Scientist: What is the target, and where does the binder sit?

Colleague: It is the DNA repair protein RecO from Megasphaera. A 94-residue helical minibinder lies across a partly hydrophobic patch on its helices and reaches an adjoining strand and loops. All structures and effects on binding here are computed, not measured.

Scientist: The target sequence is: MMKRYKTPINRTYHGVVLKIKKSDLYQHITVYTKEEGLLHIVHRRGKKILGNHTILPLGSLIFNILKEEQILFLSEFECTNTKATLNLSLDYFIYSQIFIEMILSLIPPGVTDHQIYQLLCTYTQTLLKKDPRIVTIIAGWQLIGYAGYYPDVNYMQIGILGKKKNRILYYLGDNLPINVLPHKLMPSVRTLWKTLLQYNWNTTAVLQINKTDIVILENLLYSYIEQCSEKELKSINARYELGE

The starting binder is: RGFDDLPDSQKDRIRRILQHIKKAVNRNNPQALSFFIDVLEAIVFVFFKVEEFPKVAKEIVQMIKDLGIDLSGFGEVFLSWLIIFGGLKLDENN

What does H20M/F35N do?

Colleague: It is predicted to bind far worse. Binder H20, in helix 1, originally touches target L242, while F35, in helix 2, nestles among target I94, Q97, I98, K234, S235 and A238. The variant cannot be placed reliably. Losing the enclosed ring is a plausible cause, but the changes come together.

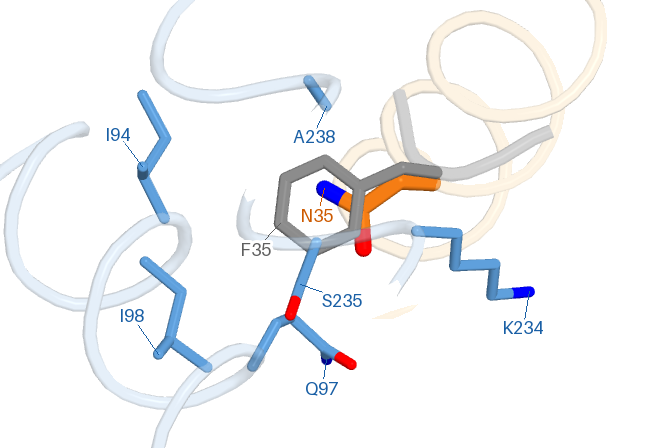
F35N is shown with the old side chain gray, the new one orange, and target I94, Q97, I98, K234, S235 and A238 blue. Here and below, any dashes link polar atoms that lie close in one sampled model; the text follows the consensus of the predictions, so the two can differ.

Scientist: And D38Y, in helix 2?

Colleague: That is expected to hurt greatly. The aspartate forms salt bridges with target K21 and K234. Tyrosine removes the charge and may be too bulky, though there is no dependable structure to confirm that.

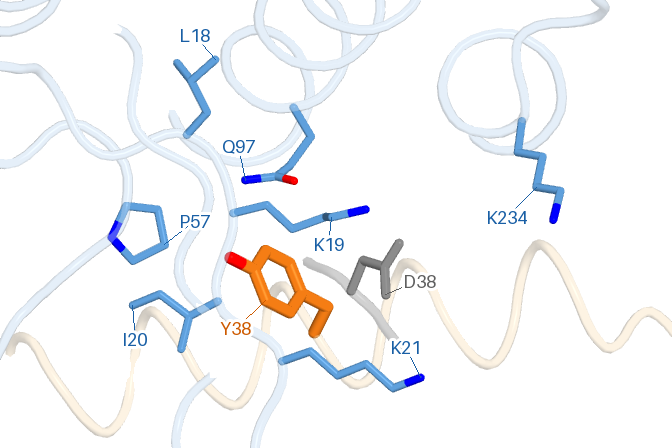
D38Y is shown near target K21, Q97 and K234.

Scientist: What about F35Y alone?

Colleague: It is a far poorer predicted binder, again with uncertain placement. The pocket around target I94 and I98 apparently cannot accommodate even an added hydroxyl.

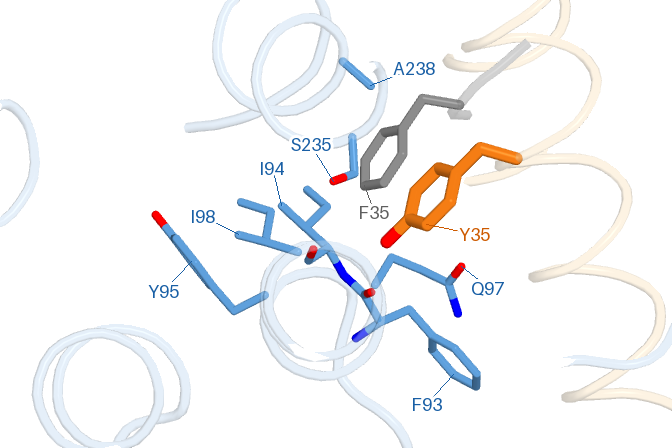
F35Y is shown among target I94, Q97, I98 and A238.

Scientist: And S34Y, next door?

Colleague: It is predicted to impair binding severely. Serine's hydrogen bond to target K234 gives way to simple packing, and binder N29 loses its bond to target N237. The large ring may disturb this polar edge.

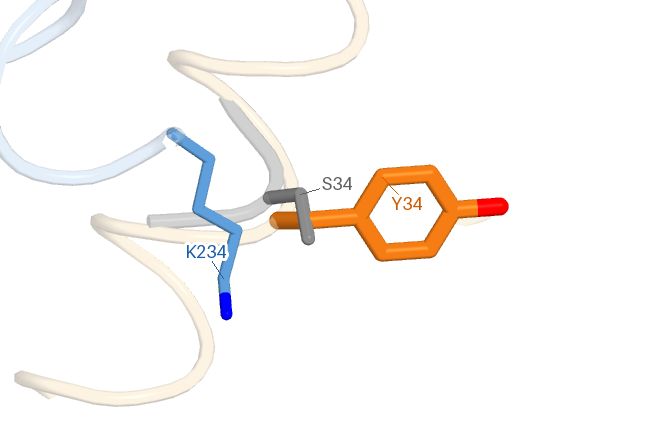
S34Y is shown beside target K234.

Scientist: How does F45Q fare, further along helix 2?

Colleague: It is predicted to bind better and replaces the start as the running best. Phenylalanine rests against target I20 and P57. Glutamine keeps the P57 contact and hydrogen-bonds to the I20 backbone, suggesting that this strand favors a polar partner.

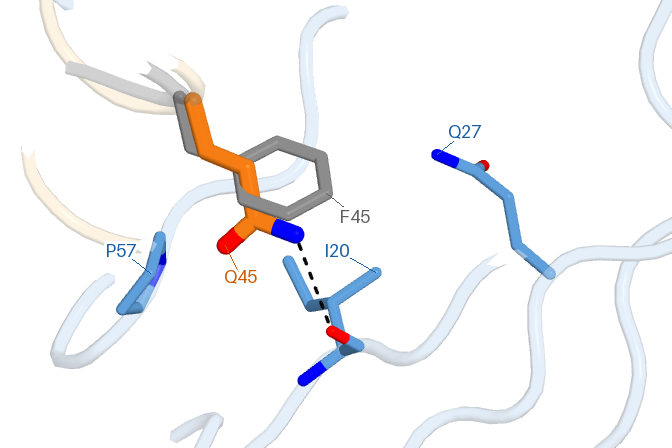
F45Q is shown with target I20, Q27 and P57.

Scientist: What if F35H/F36S is added?

Colleague: Binding is predicted to be far worse, and no trustworthy arrangement emerges. Binder F35 fills its pocket while F36 covers target A238 and L242. Smaller, polar replacements probably suit that hydrophobic surface poorly, though their effects cannot be separated.

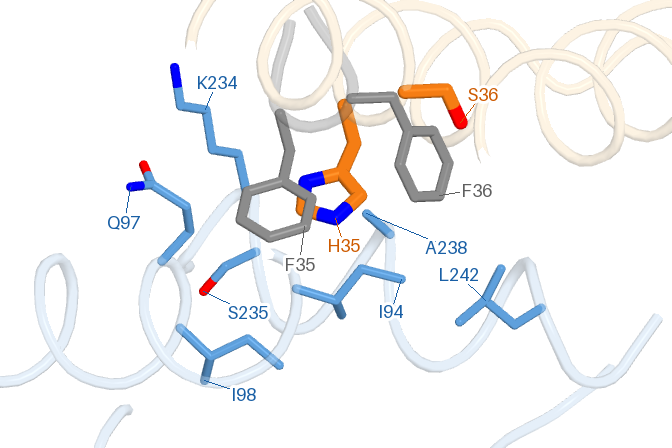
F35H/F36S is laid onto the earlier design's pose, near target I94, I98, A238 and L242.

Scientist: And I17M, in helix 1?

Colleague: Predicted binding is about the same, so isoleucine stays. Methionine keeps the contact with target L90 and also reaches I94, without evident benefit.

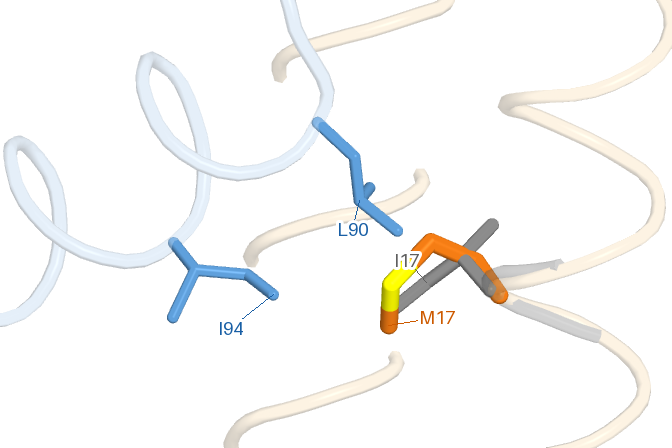
I17M is shown with target L90 and I94.

Scientist: What happens with R16V/Q45A?

Colleague: The pair is expected to hurt badly. Valine touches target L90 as arginine does, and alanine still meets target P57, but the bond to the target's I20 backbone disappears. Binder R13, Q31 and V39 also lose contacts. The missing hydrogen bond is a likely contributor, but R16V may share the blame.

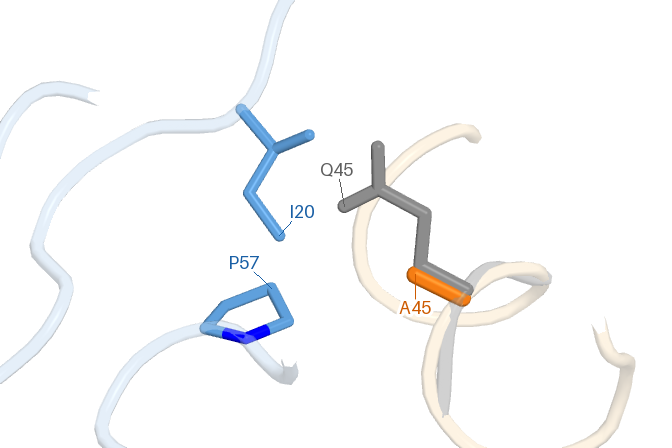
Q45A is shown with target I20 and P57.

Scientist: And A42S, in helix 2?

Colleague: It is a poorer predicted binder. Alanine only grazes target F93 and Q97. Serine also brushes target P57, while binder Q45 loses its contact there. Perhaps a hydroxyl fits awkwardly in this largely nonpolar space.

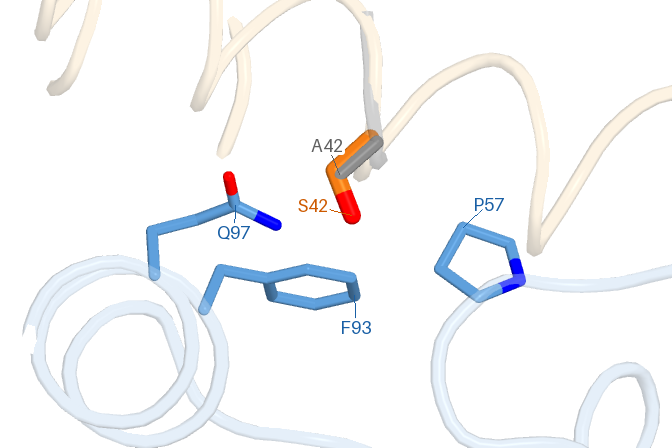
A42S is shown near target P57, F93 and Q97.

Scientist: What about R13V/H20L, both in helix 1?

Colleague: Together they are predicted to improve binding, and both join the running best. Arginine touches target L88 and S89 and bonds to the L88 backbone, whereas valine lies against target S89, L90 and F93. Leucine retains histidine's contact with target L242. Elsewhere, binder K23 gains a hydrogen bond to the target's E241 backbone, while binder F85 loses one to target K22. A closer hydrophobic match may explain the gain, but neither change can be credited alone.

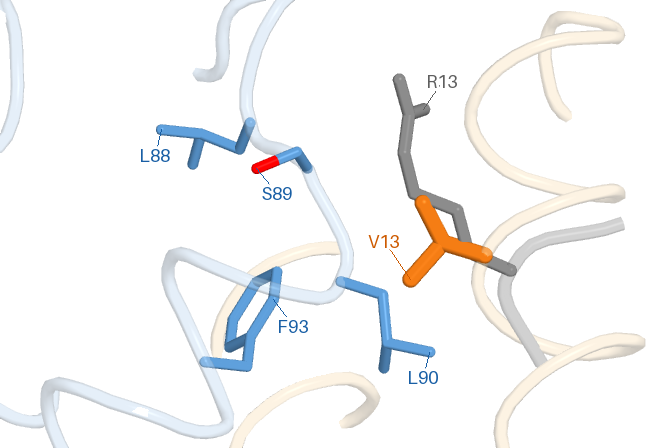
R13V is shown with target L88, S89, L90 and F93.

Scientist: And F78D, in a binder loop?

Colleague: It is expected to help and is carried forward. Phenylalanine has no consistent target contact, while aspartate forms a salt bridge with target K21. That lysine also pairs with binder D38 and E41, so another acid plausibly reinforces the charge match.

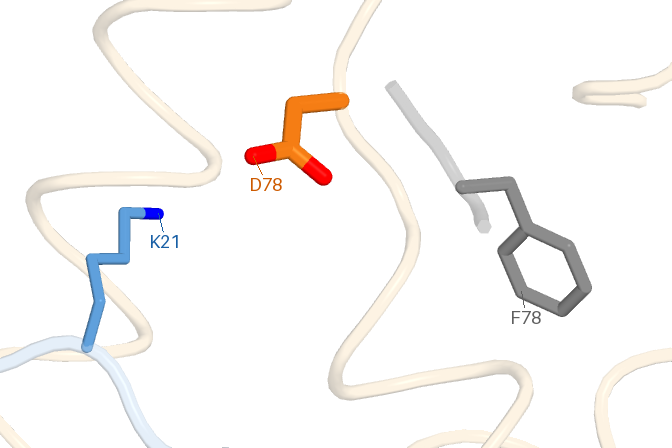
F78D is shown beside target K21, with the old binder laid onto the new pose.

Scientist: What does Q31H do, early in helix 2?

Colleague: It leaves predicted binding essentially level and is not kept. Histidine still touches target K234 and N237 but lacks glutamine's hydrogen bond to N237, which therefore seems dispensable.

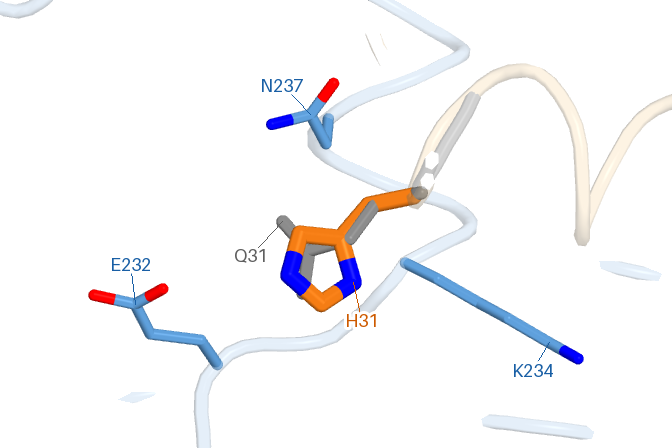
Q31H is shown with target E232, K234 and N237.

Scientist: And Q45Y?

Colleague: It is predicted to bind about equally well, so glutamine stays. Tyrosine preserves the bond to the target's I20 backbone and lies against target I20, K22 and P57. Across the variants at this position, hydrogen bonding appears to matter more than whether there is a ring.

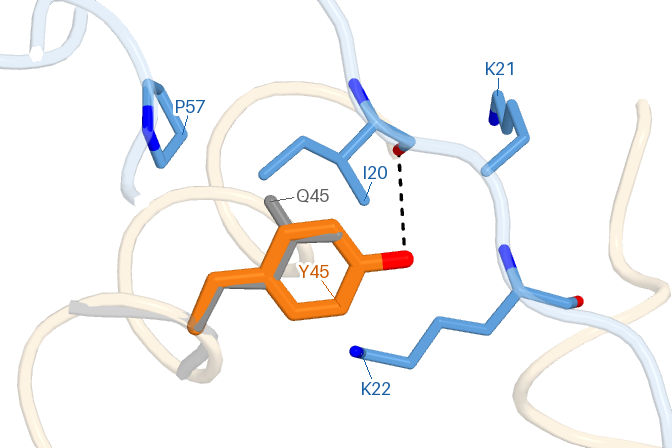
Q45Y is shown with target I20, K21, K22 and P57.

Scientist: How about N29S, in the loop before helix 2?

Colleague: Little difference in binding is expected, and asparagine remains. Serine keeps the hydrogen bond to target E241 but not to N237, and binder K23 and R27 lose their links to target E241. The contacts do not explain why those losses are tolerated.

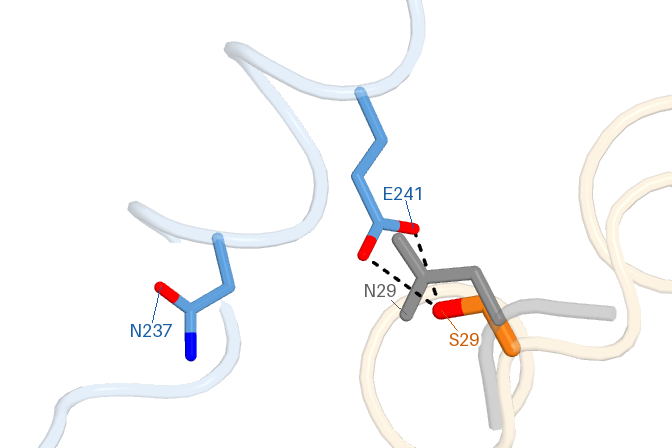
N29S is shown with target N237 and E241.

Scientist: And V13I/A32S?

Colleague: It is a comparable predicted binder, so the running best stands. Isoleucine retains target S89 and L90 but loses F93, while serine, in helix 2, meets target A238 just as alanine does. Both are modest changes in size.

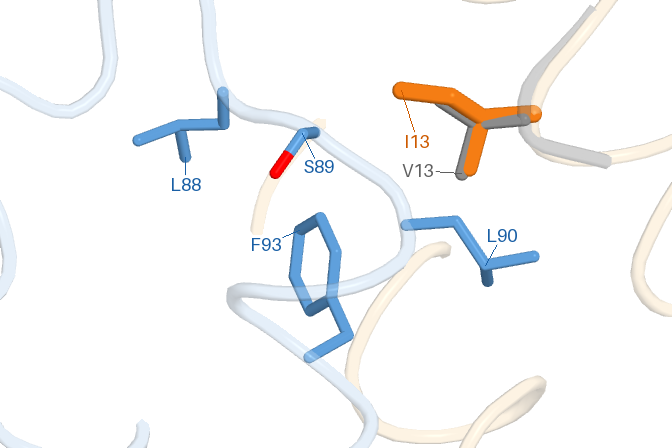
V13I is shown with target L88, S89, L90 and F93.

Scientist: What of Q10N/D38S?

Colleague: It is expected neither to help nor to hurt, and is set aside. In helix 1, asparagine gives up glutamine's bond to the target's T85 backbone and only skims target L86 and L88. Serine loses the salt bridges to target K21 and K234 and scarcely reaches Q97. This suggests that D38Y suffers more from bulk than from lost charge, although binder D78 is now present and may compensate.

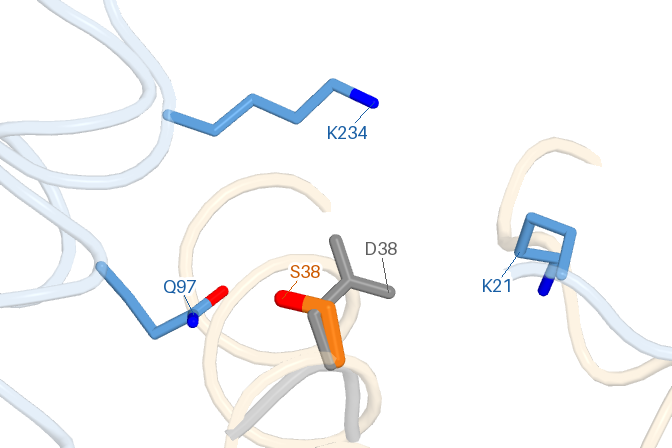
D38S is shown with target K21, Q97 and K234.

Scientist: And I17L/V46E?

Colleague: Predicted binding hardly moves, so neither change is kept. Leucine maintains the contact with target L90. In helix 2, valine touches target P57, T85 and F93, whereas glutamate meets target L88 and F93 and forms a salt bridge with K83. Binder V13 loses touch with target F93, so gains and losses may cancel.

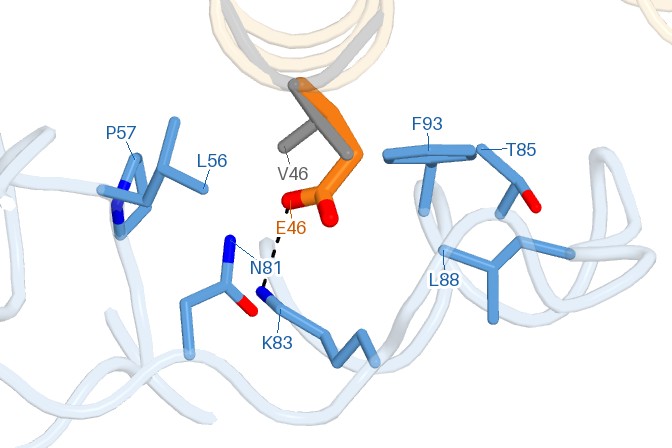
V46E is shown near target P57, K83, T85, L88 and F93.

Scientist: Which variant is best overall?

Colleague: The one carrying R13V/H20L/F45Q/F78D. It is predicted to bind far better than the start, with a confidently modelled interface. Its sequence is: RGFDDLPDSQKDVIRRILQLIKKAVNRNNPQALSFFIDVLEAIVQVFFKVEEFPKVAKEIVQMIKDLGIDLSGFGEVDLSWLIIFGGLKLDENN

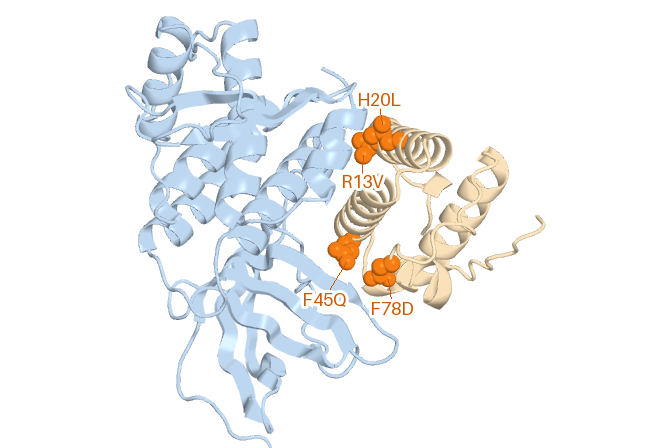
The final complex is shown with the target pale blue, the binder pale orange, and R13V/H20L/F45Q/F78D as orange spheres.

Scientist: So what does this target want from a binder?

Colleague: The predictions favor a hydrophobic center on helix 2, with binder F35 in the pocket by target I94 and I98, and F36 over target A238 and L242. Binder V39, I43, V46 and F47 gather around target F93. On helix 1, aliphatic residues at 13 and 20 are favored as a pair. Toward the target's strand, binder position 45 does best with a side chain that hydrogen-bonds to the I20 backbone, such as glutamine or tyrosine, and position 78 with an acid facing target K21.

Binder positions 17, 29 and 31 tolerate the replacements tried, and extra contacts do not always improve predicted binding. The predictions argue against polar groups at binder positions 35 and 42, against tyrosine's bulk at 34 and 38, and, less certainly because other changes accompany them, against serine at 36 and alanine at 45.